# Mutating a nanobody against nicotinate nucleotide adenylyltransferase

The target was nicotinate (nicotinamide) nucleotide adenylyltransferase from Eubacteriales.

Target sequence: MERAIVIIGGSFNPPTIAHMMLAEITKKQISANFVLFVPAKISYMMEWKQYQNSDILSDDIRIQALESMENEWLKIERCELDGIVSGTSYDTLNYIKNKYQTQRVYFAIGSDKLDEIPKWYNSEQLLNENKFIVIQRNNDDIQQLIQDSAFLKLHNESFIICDESDDSTQQISSTKVREAMDKGDYDEIKEMVPDSVYQIITNNIDIQKQDE

Starting nanobody, numbered sequentially like the target: QVQLVETGGGLVQTGGSLRLSCKASGRTFNIYLMGWFRQAPGKERDFVAKINWSSGSTTYADSVKGRFTISRDNASNMVYLLMNNLKPEDTAVYYCAALDEDDVGAGEGAFRTYWGQGTQVTVSS

Computed backbone of the complex, before any changes:
Amino acid sequence: MERAIVIIGGSFNPPTIAHMMLAEITKKQISANFVLFVPAKISYMMEWKQYQNSDILSDDIRIQALESMENEWLKIERCELDGIVSGTSYDTLNYIKNKYQTQRVYFAIGSDKLDEIPKWYNSEQLLNENKFIVIQRNNDDIQQLIQDSAFLKLHNESFIICDESDDSTQQISSTKVREAMDKGDYDEIKEMVPDSVYQIITNNIDIQKQDE
Amino acid sequence: QVQLVETGGGLVQTGGSLRLSCKASGRTFNIYLMGWFRQAPGKERDFVAKINWSSGSTTYADSVKGRFTISRDNASNMVYLLMNNLKPEDTAVYYCAALDEDDVGAGEGAFRTYWGQGTQVTVSS
């Protein structure tokens, strides 16, 4: 049987314990062989990027942190970061299917993304060709949200509702890590990121503050 | 999912001042940047100023540096633009913007900009 791969997109700015837990939960949900983290390229924010943003972790720091989390079943897929693909979900999933020689690709999304899917590039074909693992956010009734949308209802078989929901992952976010970094609250940072990521990002805090 | 409402626009004479306000509501916990853009008739929307929501770090377009000041109040989810020494070329619809960042389970919306409805600023000679 072909390998089964879970795809988890995001900013990873920085990666956190919540990303690792999501990888574990979704891997279990479909008995996947691998999970791929697919970091977004910051350049996709064209409205904002042209006016310098020193507060965004560099691509190099983000990828070092992500690479520190790799193991035998968790890998980093750089296709969006390296500009190989457009950054639409359709193009990313097709690239991954070709690169990894499998059609068993599962895209993990939060339930808060369900109402956005109809606006995604090539969304009908995307849903026809791919499976989505939907993780509950904000106590959403995922099945009801799908049934309430004429578009999503037609593609009900494309969705797999994740059995597990973890309140602790909702309390940890890249934004909260960056807030703790700004306050110099190293104990709070340590609670929200893997140990290896902690070392990478706190070393870069010290370098950035010395340059100011 | 983020709602932005601007206030404070109006008519002002050259050399005058205005203060724009923007209230963010909805799912605001993932806001990464707040900012102001403006659009003059027949022109593209143009960057004015931004502020990093957590650090308070600011950036300005060259045309407004020294005249405009962006600030924020995280507790009230407000961002402000103080505009001093206004010129006729500052006449535009001013839009509040929020850059939302999805750090877990994001699709095509890992970085997404939300826009307010805009407020008119008119600077008379």

All structures and binding outcomes here were predicted by computer rather than measured.

## Contacts across the binding loops

The first step changed binder Tyr32 to Leu, Gly35 to Asn, Ser57 to Arg and Val104 to Ile. Predicted binding was improved, and this design became the parent sequence. In CDR2, Arg57 formed salt bridges with target Asp55 and Asp182, where serine had made no stable contact. In CDR1, Asn35 gained a hydrogen bond to target Tyr51, while Leu32 still packed against target Ile56 but gave up tyrosine's hydrogen bonds. In CDR3, Ile104 stayed on target Leu22 and exchanged His19 for Ile109. The new polar pairings plausibly helped, though no mutation was tested alone.

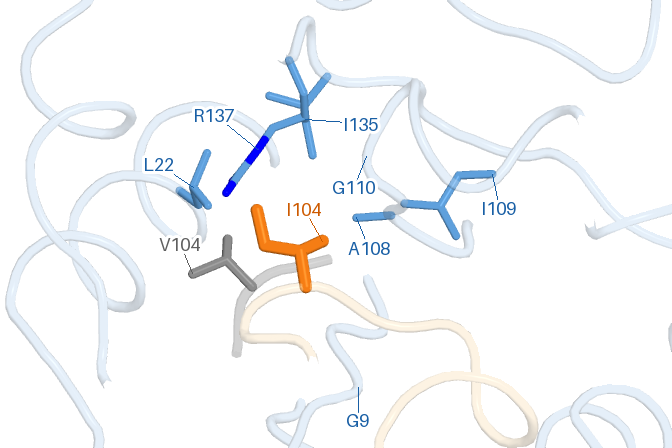
Binder Val104 to Ile near target Leu22 and Ile109, with the old side chain gray, the new one orange and target residues blue. Here and below, any dashes link polar atoms that lie close in one sampled model; only those that persist from model to model count as bonds in the text.

The second step, Asp102 to Thr with Glu108 to Ile in CDR3, gave a poorer predicted binder and was not kept. Thr102 preserved the backbone bond to target Ser11 but, being neutral, lost the salt bridge with Lys113. Ile108 left target Trp120 and Tyr121 for Tyr44 and Gly87. Either acidic side chain may have been missed.

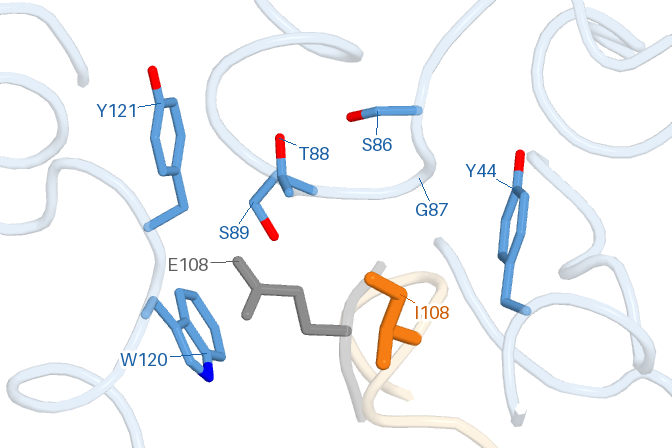
Binder Glu108 to Ile, with target Tyr44, Gly87, Trp120 and Tyr121.

Changing binder Lys50 to Arg and Phe111 to Gln was predicted to impair binding, so the parent sequence stood. Arg50 kept the positive charge in CDR2 but not the salt bridge to target Asp55. The Phe111 ring in CDR3 had covered target Ser11, Ala40 and Ile42, whereas the polar glutamine reached only Ile42.

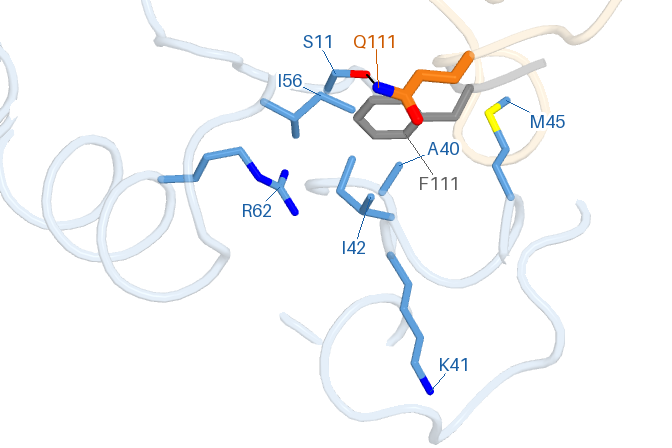
Binder Phe111 to Gln, with target Ser11, Ala40 and Ile42.

With Leu32 to Ile and Asp103 to Tyr, the nanobody was less likely to bind, by the model, and both mutations were dropped. Ile32 met target Ile56 just as leucine had. Tyr103 spread over more surface, including target Ala18 and Arg137, but lost the aspartate's hydrogen bonds to Ser174. Extra bulk may have been a poor substitute for polar pairing.

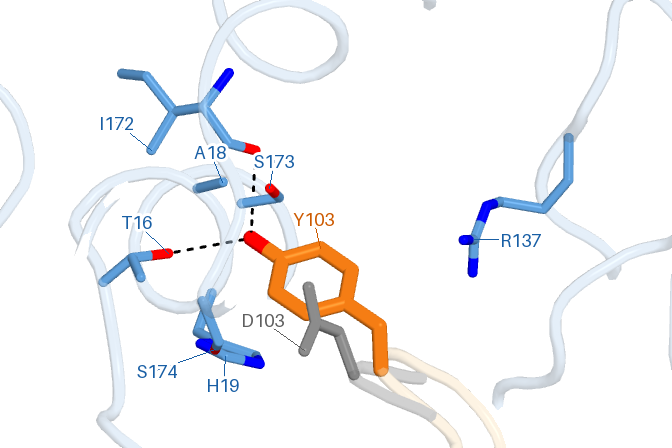
Binder Asp103 to Tyr, with target His19, Arg137 and Ser174.

## CDR1 and the length of CDR3

The fifth step changed Phe29 to Ser in CDR1 and Ala98 to Met at the base of CDR3. Predicted binding was greatly improved, making this the new parent sequence. Direct contacts explained little: neither old residue had engaged the target steadily, Ser29 only grazed target Lys113 and Glu116, and Met98 merely brushed target Trp48. However, binder Gly107 and Gly109 gained backbone hydrogen bonds to target Ser89 and Gly87, respectively, suggesting that CDR3 had settled differently.

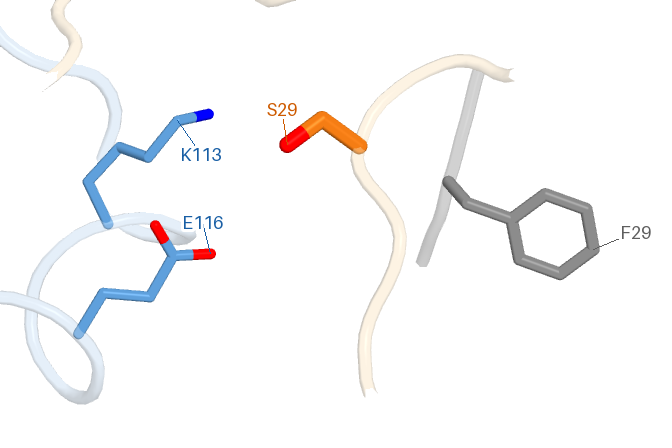
Binder Phe29 to Ser, with target Lys113 and Glu116.

Binder Leu32 to Gln, Glu101 to Leu, Ala106 to Gly and Gly107 to Arg were together predicted to be highly damaging and were discarded. Glu101 had hydrogen-bonded to target Ser11 and Asn13 and formed a salt bridge with Arg178; leucine could only pack against Ile56 and Arg178. Gln32 traded target Ile56 for a hydrogen bond to Thr175, Arg107 lost the backbone bond to target Ser89, and position 106 remained in marginal contact. The missing polar links of CDR3 were a likely cause.

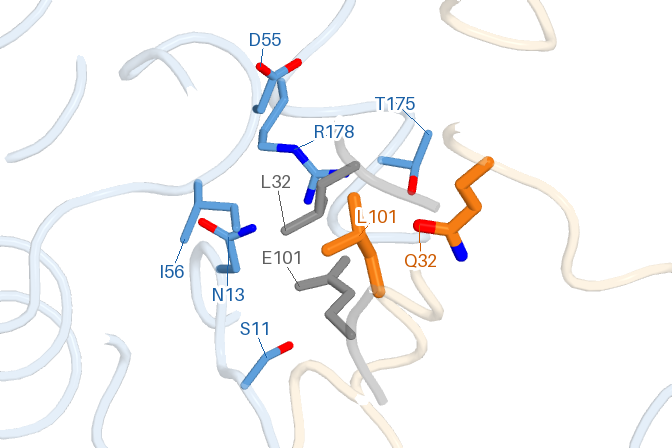
Binder Glu101 to Leu and Leu32 to Gln, with target Ser11, Asn13, Ile56 and Arg178.

The seventh step combined Met98 to Ile, Ile104 to Thr, Ala106 to Gly and Phe111 to Leu, all in CDR3. It produced a much poorer predicted binder, leaving the parent sequence in place. Thr104 exchanged hydrophobic packing on target Leu22 for a hydrogen bond to Arg137. Leu111 picked up target Ile56 but did not reach Ala40 or Arg62. Ile98 lost its light contact with target Trp48, and Gly106 remained marginal. Smaller side chains may have left the site underfilled.

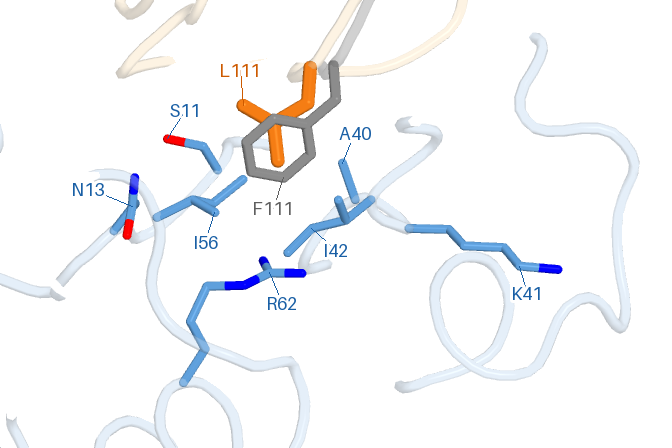
Binder Phe111 to Leu, with target Ala40, Ile42, Ile56 and Arg62.

After binder Ser29 to Gln, Ser54 to Ala, Ala110 to Gly and Phe111 to Glu, predicted binding was sharply reduced, and the set was rejected. The complex could not be modelled reliably, so the new contacts were unknown. The mutations removed the hydroxyl that had bonded to target Glu179, the methyl group resting by target Gly10 and Ser11, and the ring beside target Ile42, where a charge would probably be costly.

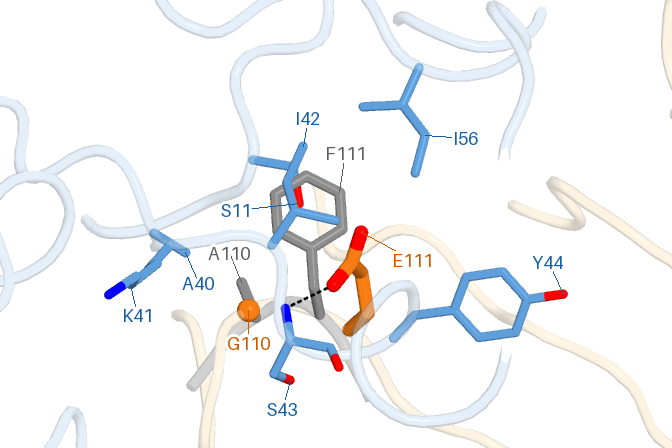
Binder Phe111 to Glu and Ala110 to Gly, with target Ser11, Ala40 and Ile42.

The ninth step, Asn30 to Ile in CDR1 with Leu99 to Phe in CDR3, was predicted to be advantageous and supplied the next parent sequence. Leu99 had lain against target Trp48 and Ile56. The larger ring left Trp48 but contacted Met45, Met46, Tyr51 and Ile56, a hydrophobic patch well suited to an aromatic group. Ile30 gave up a hydrogen bond to target Thr175, so Phe99 seemed the likelier contributor, although the two were not separated.

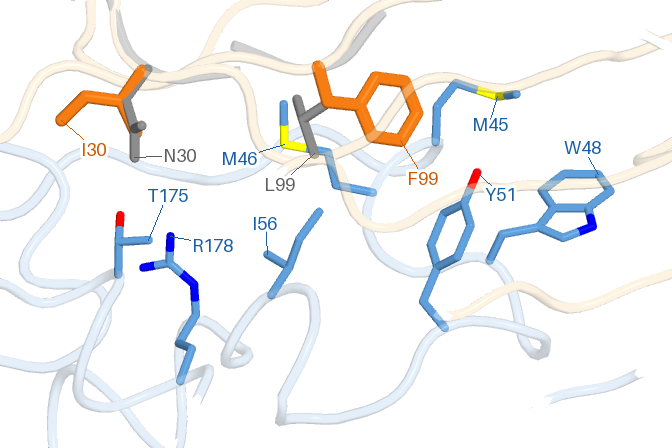
Binder Leu99 to Phe and Asn30 to Ile, with target Met45, Met46, Tyr51, Ile56 and Thr175.

## CDR2 and the surfaces near target Ser11 and Ile56

Changing binder Gly56 to Pro and Asp102 to Gly was predicted to impair binding severely, and neither was retained. Position 56 made no lasting contact either way, though proline could have constrained CDR2. Gly102 lost both the backbone bonds to target Ser11 and the salt bridge to Lys113. The nanobody shifted on the target, perhaps because that anchor was gone.

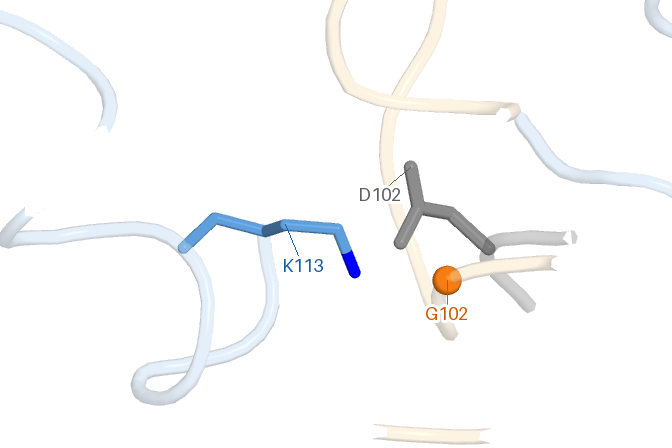
Binder Asp102 to Gly, with target Lys113.

The eleventh step made Leu32 to Met and Thr59 to Ser. The design was far less likely to bind, by the model, and was set aside. Met32 still packed against target Ile56, while Ser59 lost threonine's contact with target Gln50. Nearby in CDR2, Asn52 and Arg57 lost hydrogen bonds to target Ser54 and Gln52, respectively. These modest changes did not fully explain so large an effect.

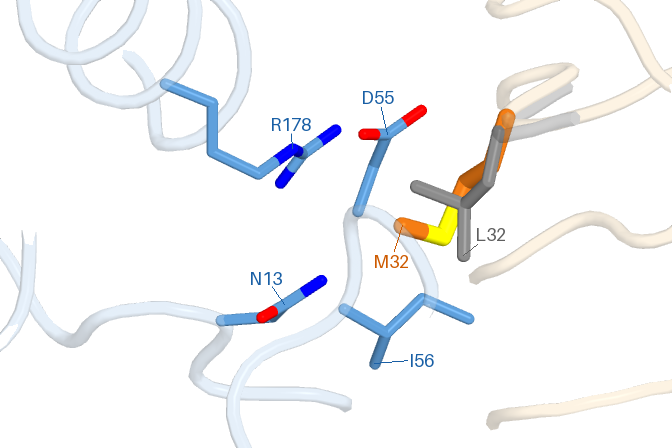
Binder Leu32 to Met, with target Asp55, Ile56 and Arg178.

Binder Leu33 to Lys, Asn52 to Asp, Glu101 to Ile and Phe111 to Asn gave a far poorer predicted binder, which was not pursued. No dependable binding arrangement emerged. Leu33 had packed on target Tyr51 and Ile56, and Asn52 had hydrogen-bonded to target Asp55, which an aspartate might repel. The binder also lost its Glu101 carboxylate and Phe111 ring, so the blame could not be apportioned.

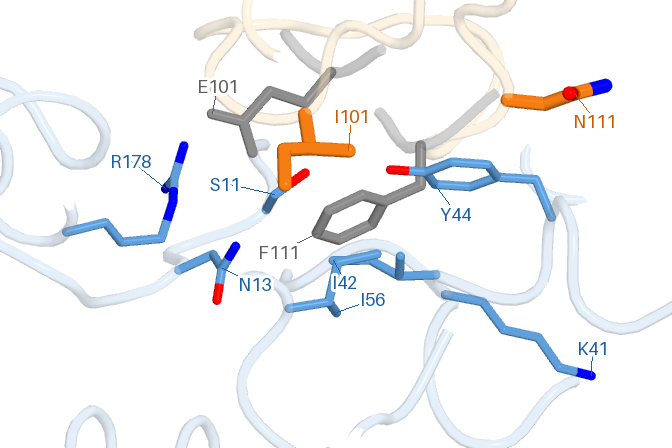
Binder Phe111 to Asn and Glu101 to Ile, with target Ser11, Asn13, Ile42 and Arg178.

Next came binder Asn52 to His, Thr58 to Lys, Phe99 to Val and Ala106 to Ile. Predicted binding was greatly reduced, and the parent sequence stayed. Again the model could not place the nanobody with confidence. Valine was probably too small for the patch Phe99 had covered, His52 may have disturbed the bond to target Asp55, and Ile106 may have crowded target Phe107 and Trp120. Thr58 had had no stable contact to lose.

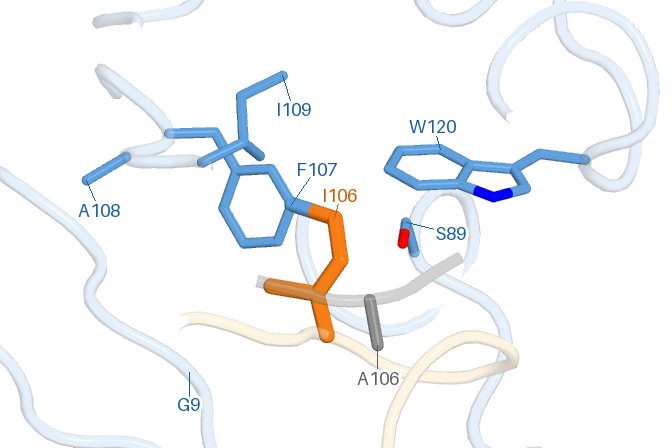
Binder Ala106 to Ile, with target Ser89, Phe107 and Trp120.

The fourteenth step, Asp102 to Tyr with Phe111 to Ser, was predicted to be very damaging and was abandoned. Tyr102 kept a backbone bond to target Ser11 and lay against Lys113 without pairing with its charge. Ser111 lost all of the ring's packing and only skimmed target Ser43. The binder shifted, consistent with weakened anchoring of CDR3.

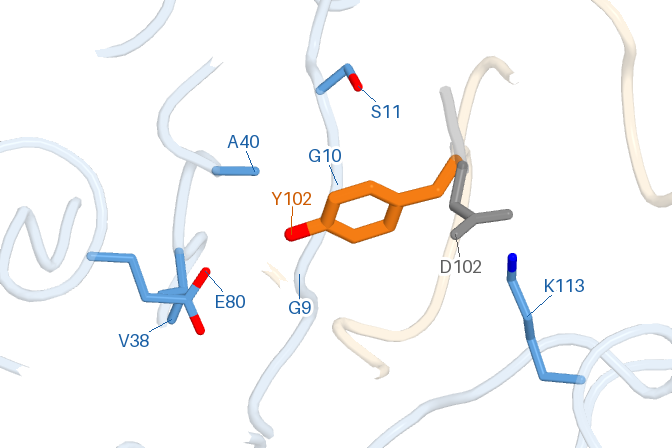
Binder Asp102 to Tyr, with target Ser11 and Lys113.

## Around target Gly110 and Glu179

Binder Leu32 to Phe with Gly105 to Leu made binding much less likely, by the model, and was not adopted. Both residues gained contacts: Phe32 added target Asp55 and Arg178, and Leu105 kept its backbone bond to target Gly9 while packing against Leu22, Ile109, Gly110 and Ile135. Yet the nanobody moved, and its Leu33 came off target Ile56. The added bulk may have been accommodated only at the expense of the overall fit.

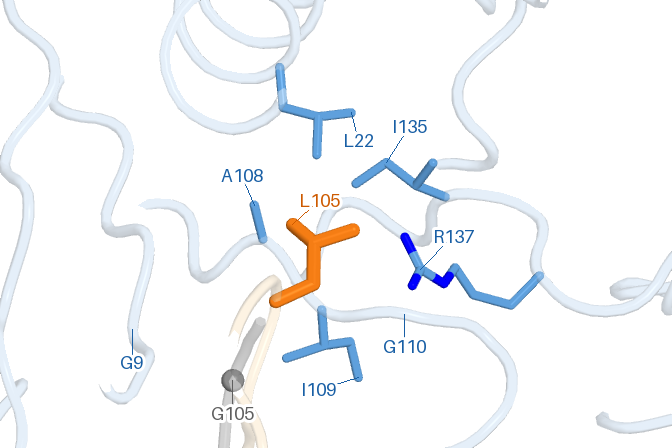
Binder Gly105 to Leu, with target Gly9, Leu22, Ile109, Gly110 and Ile135.

The sixteenth step changed Ser54 to His and Thr58 to Ile in CDR2. Predicted binding was essentially unchanged, and the parent sequence was retained. His54 lost serine's hydrogen bond to target Glu179 but packed against both Glu179 and Thr175, possibly an even trade. Position 58 still made no steady contact.

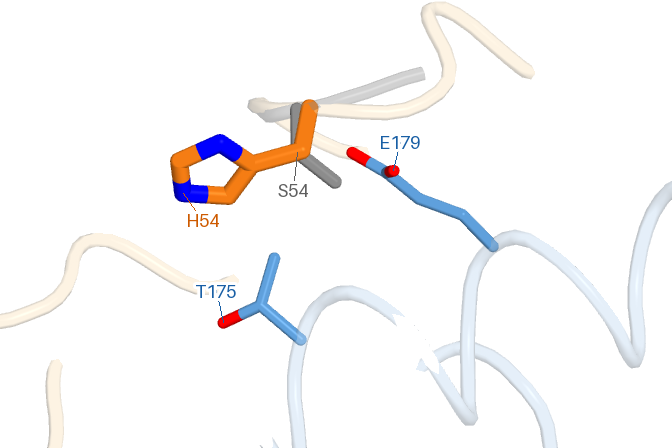
Binder Ser54 to His, with target Thr175 and Glu179.

## The interface as a whole

The best design came from the ninth step and was a far better predicted binder than the starting nanobody, with a confidently modelled interface. It carried Phe29 to Ser, Asn30 to Ile, Tyr32 to Leu, Gly35 to Asn, Ser57 to Arg, Ala98 to Met, Leu99 to Phe and Val104 to Ile.

Final sequence: QVQLVETGGGLVQTGGSLRLSCKASGRTSIILLMNWFRQAPGKERDFVAKINWSSGRTTYADSVKGRFTISRDNASNMVYLLMNNLKPEDTAVYYCAMFDEDDIGAGEGAFRTYWGQGTQVTVSS

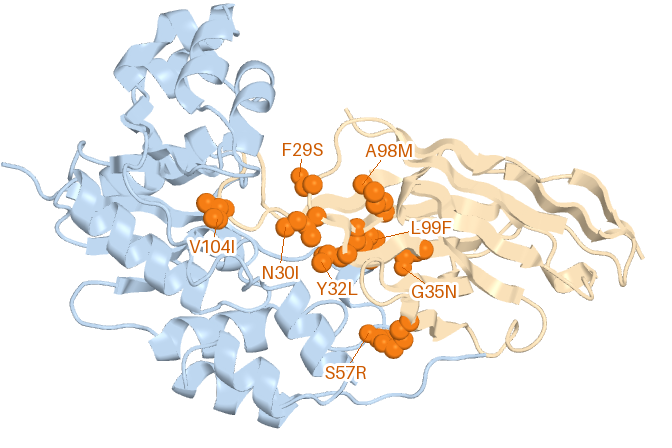
The final complex, with the target pale blue, the binder pale orange and side chains that differ from the start as orange spheres.

Because mutations always came in groups, individual preferences remained inferences. The predictions favored a CDR3 with aromatic rings at 99, against target Met45, Met46 and Tyr51, and at 111, against target Ala40 and Ile42. They favored acidic residues at binder 101, 102 and 103, facing target Arg178, Lys113 and Arg137, a hydrophobic residue at 104 beside target Leu22, and glycine at 105 and 107, where the backbone bonded to the target.

Outside CDR3, they favored binder Leu32 and Leu33 on target Ile56, Asn35 on target Tyr51, and Lys50, Asn52 and Arg57 around target Asp55. Changes at binder 54 and 58 could be tolerated. The predictions argued against replacing Phe111, removing the CDR3 acids, or adding bulk at 105 merely to gain contacts.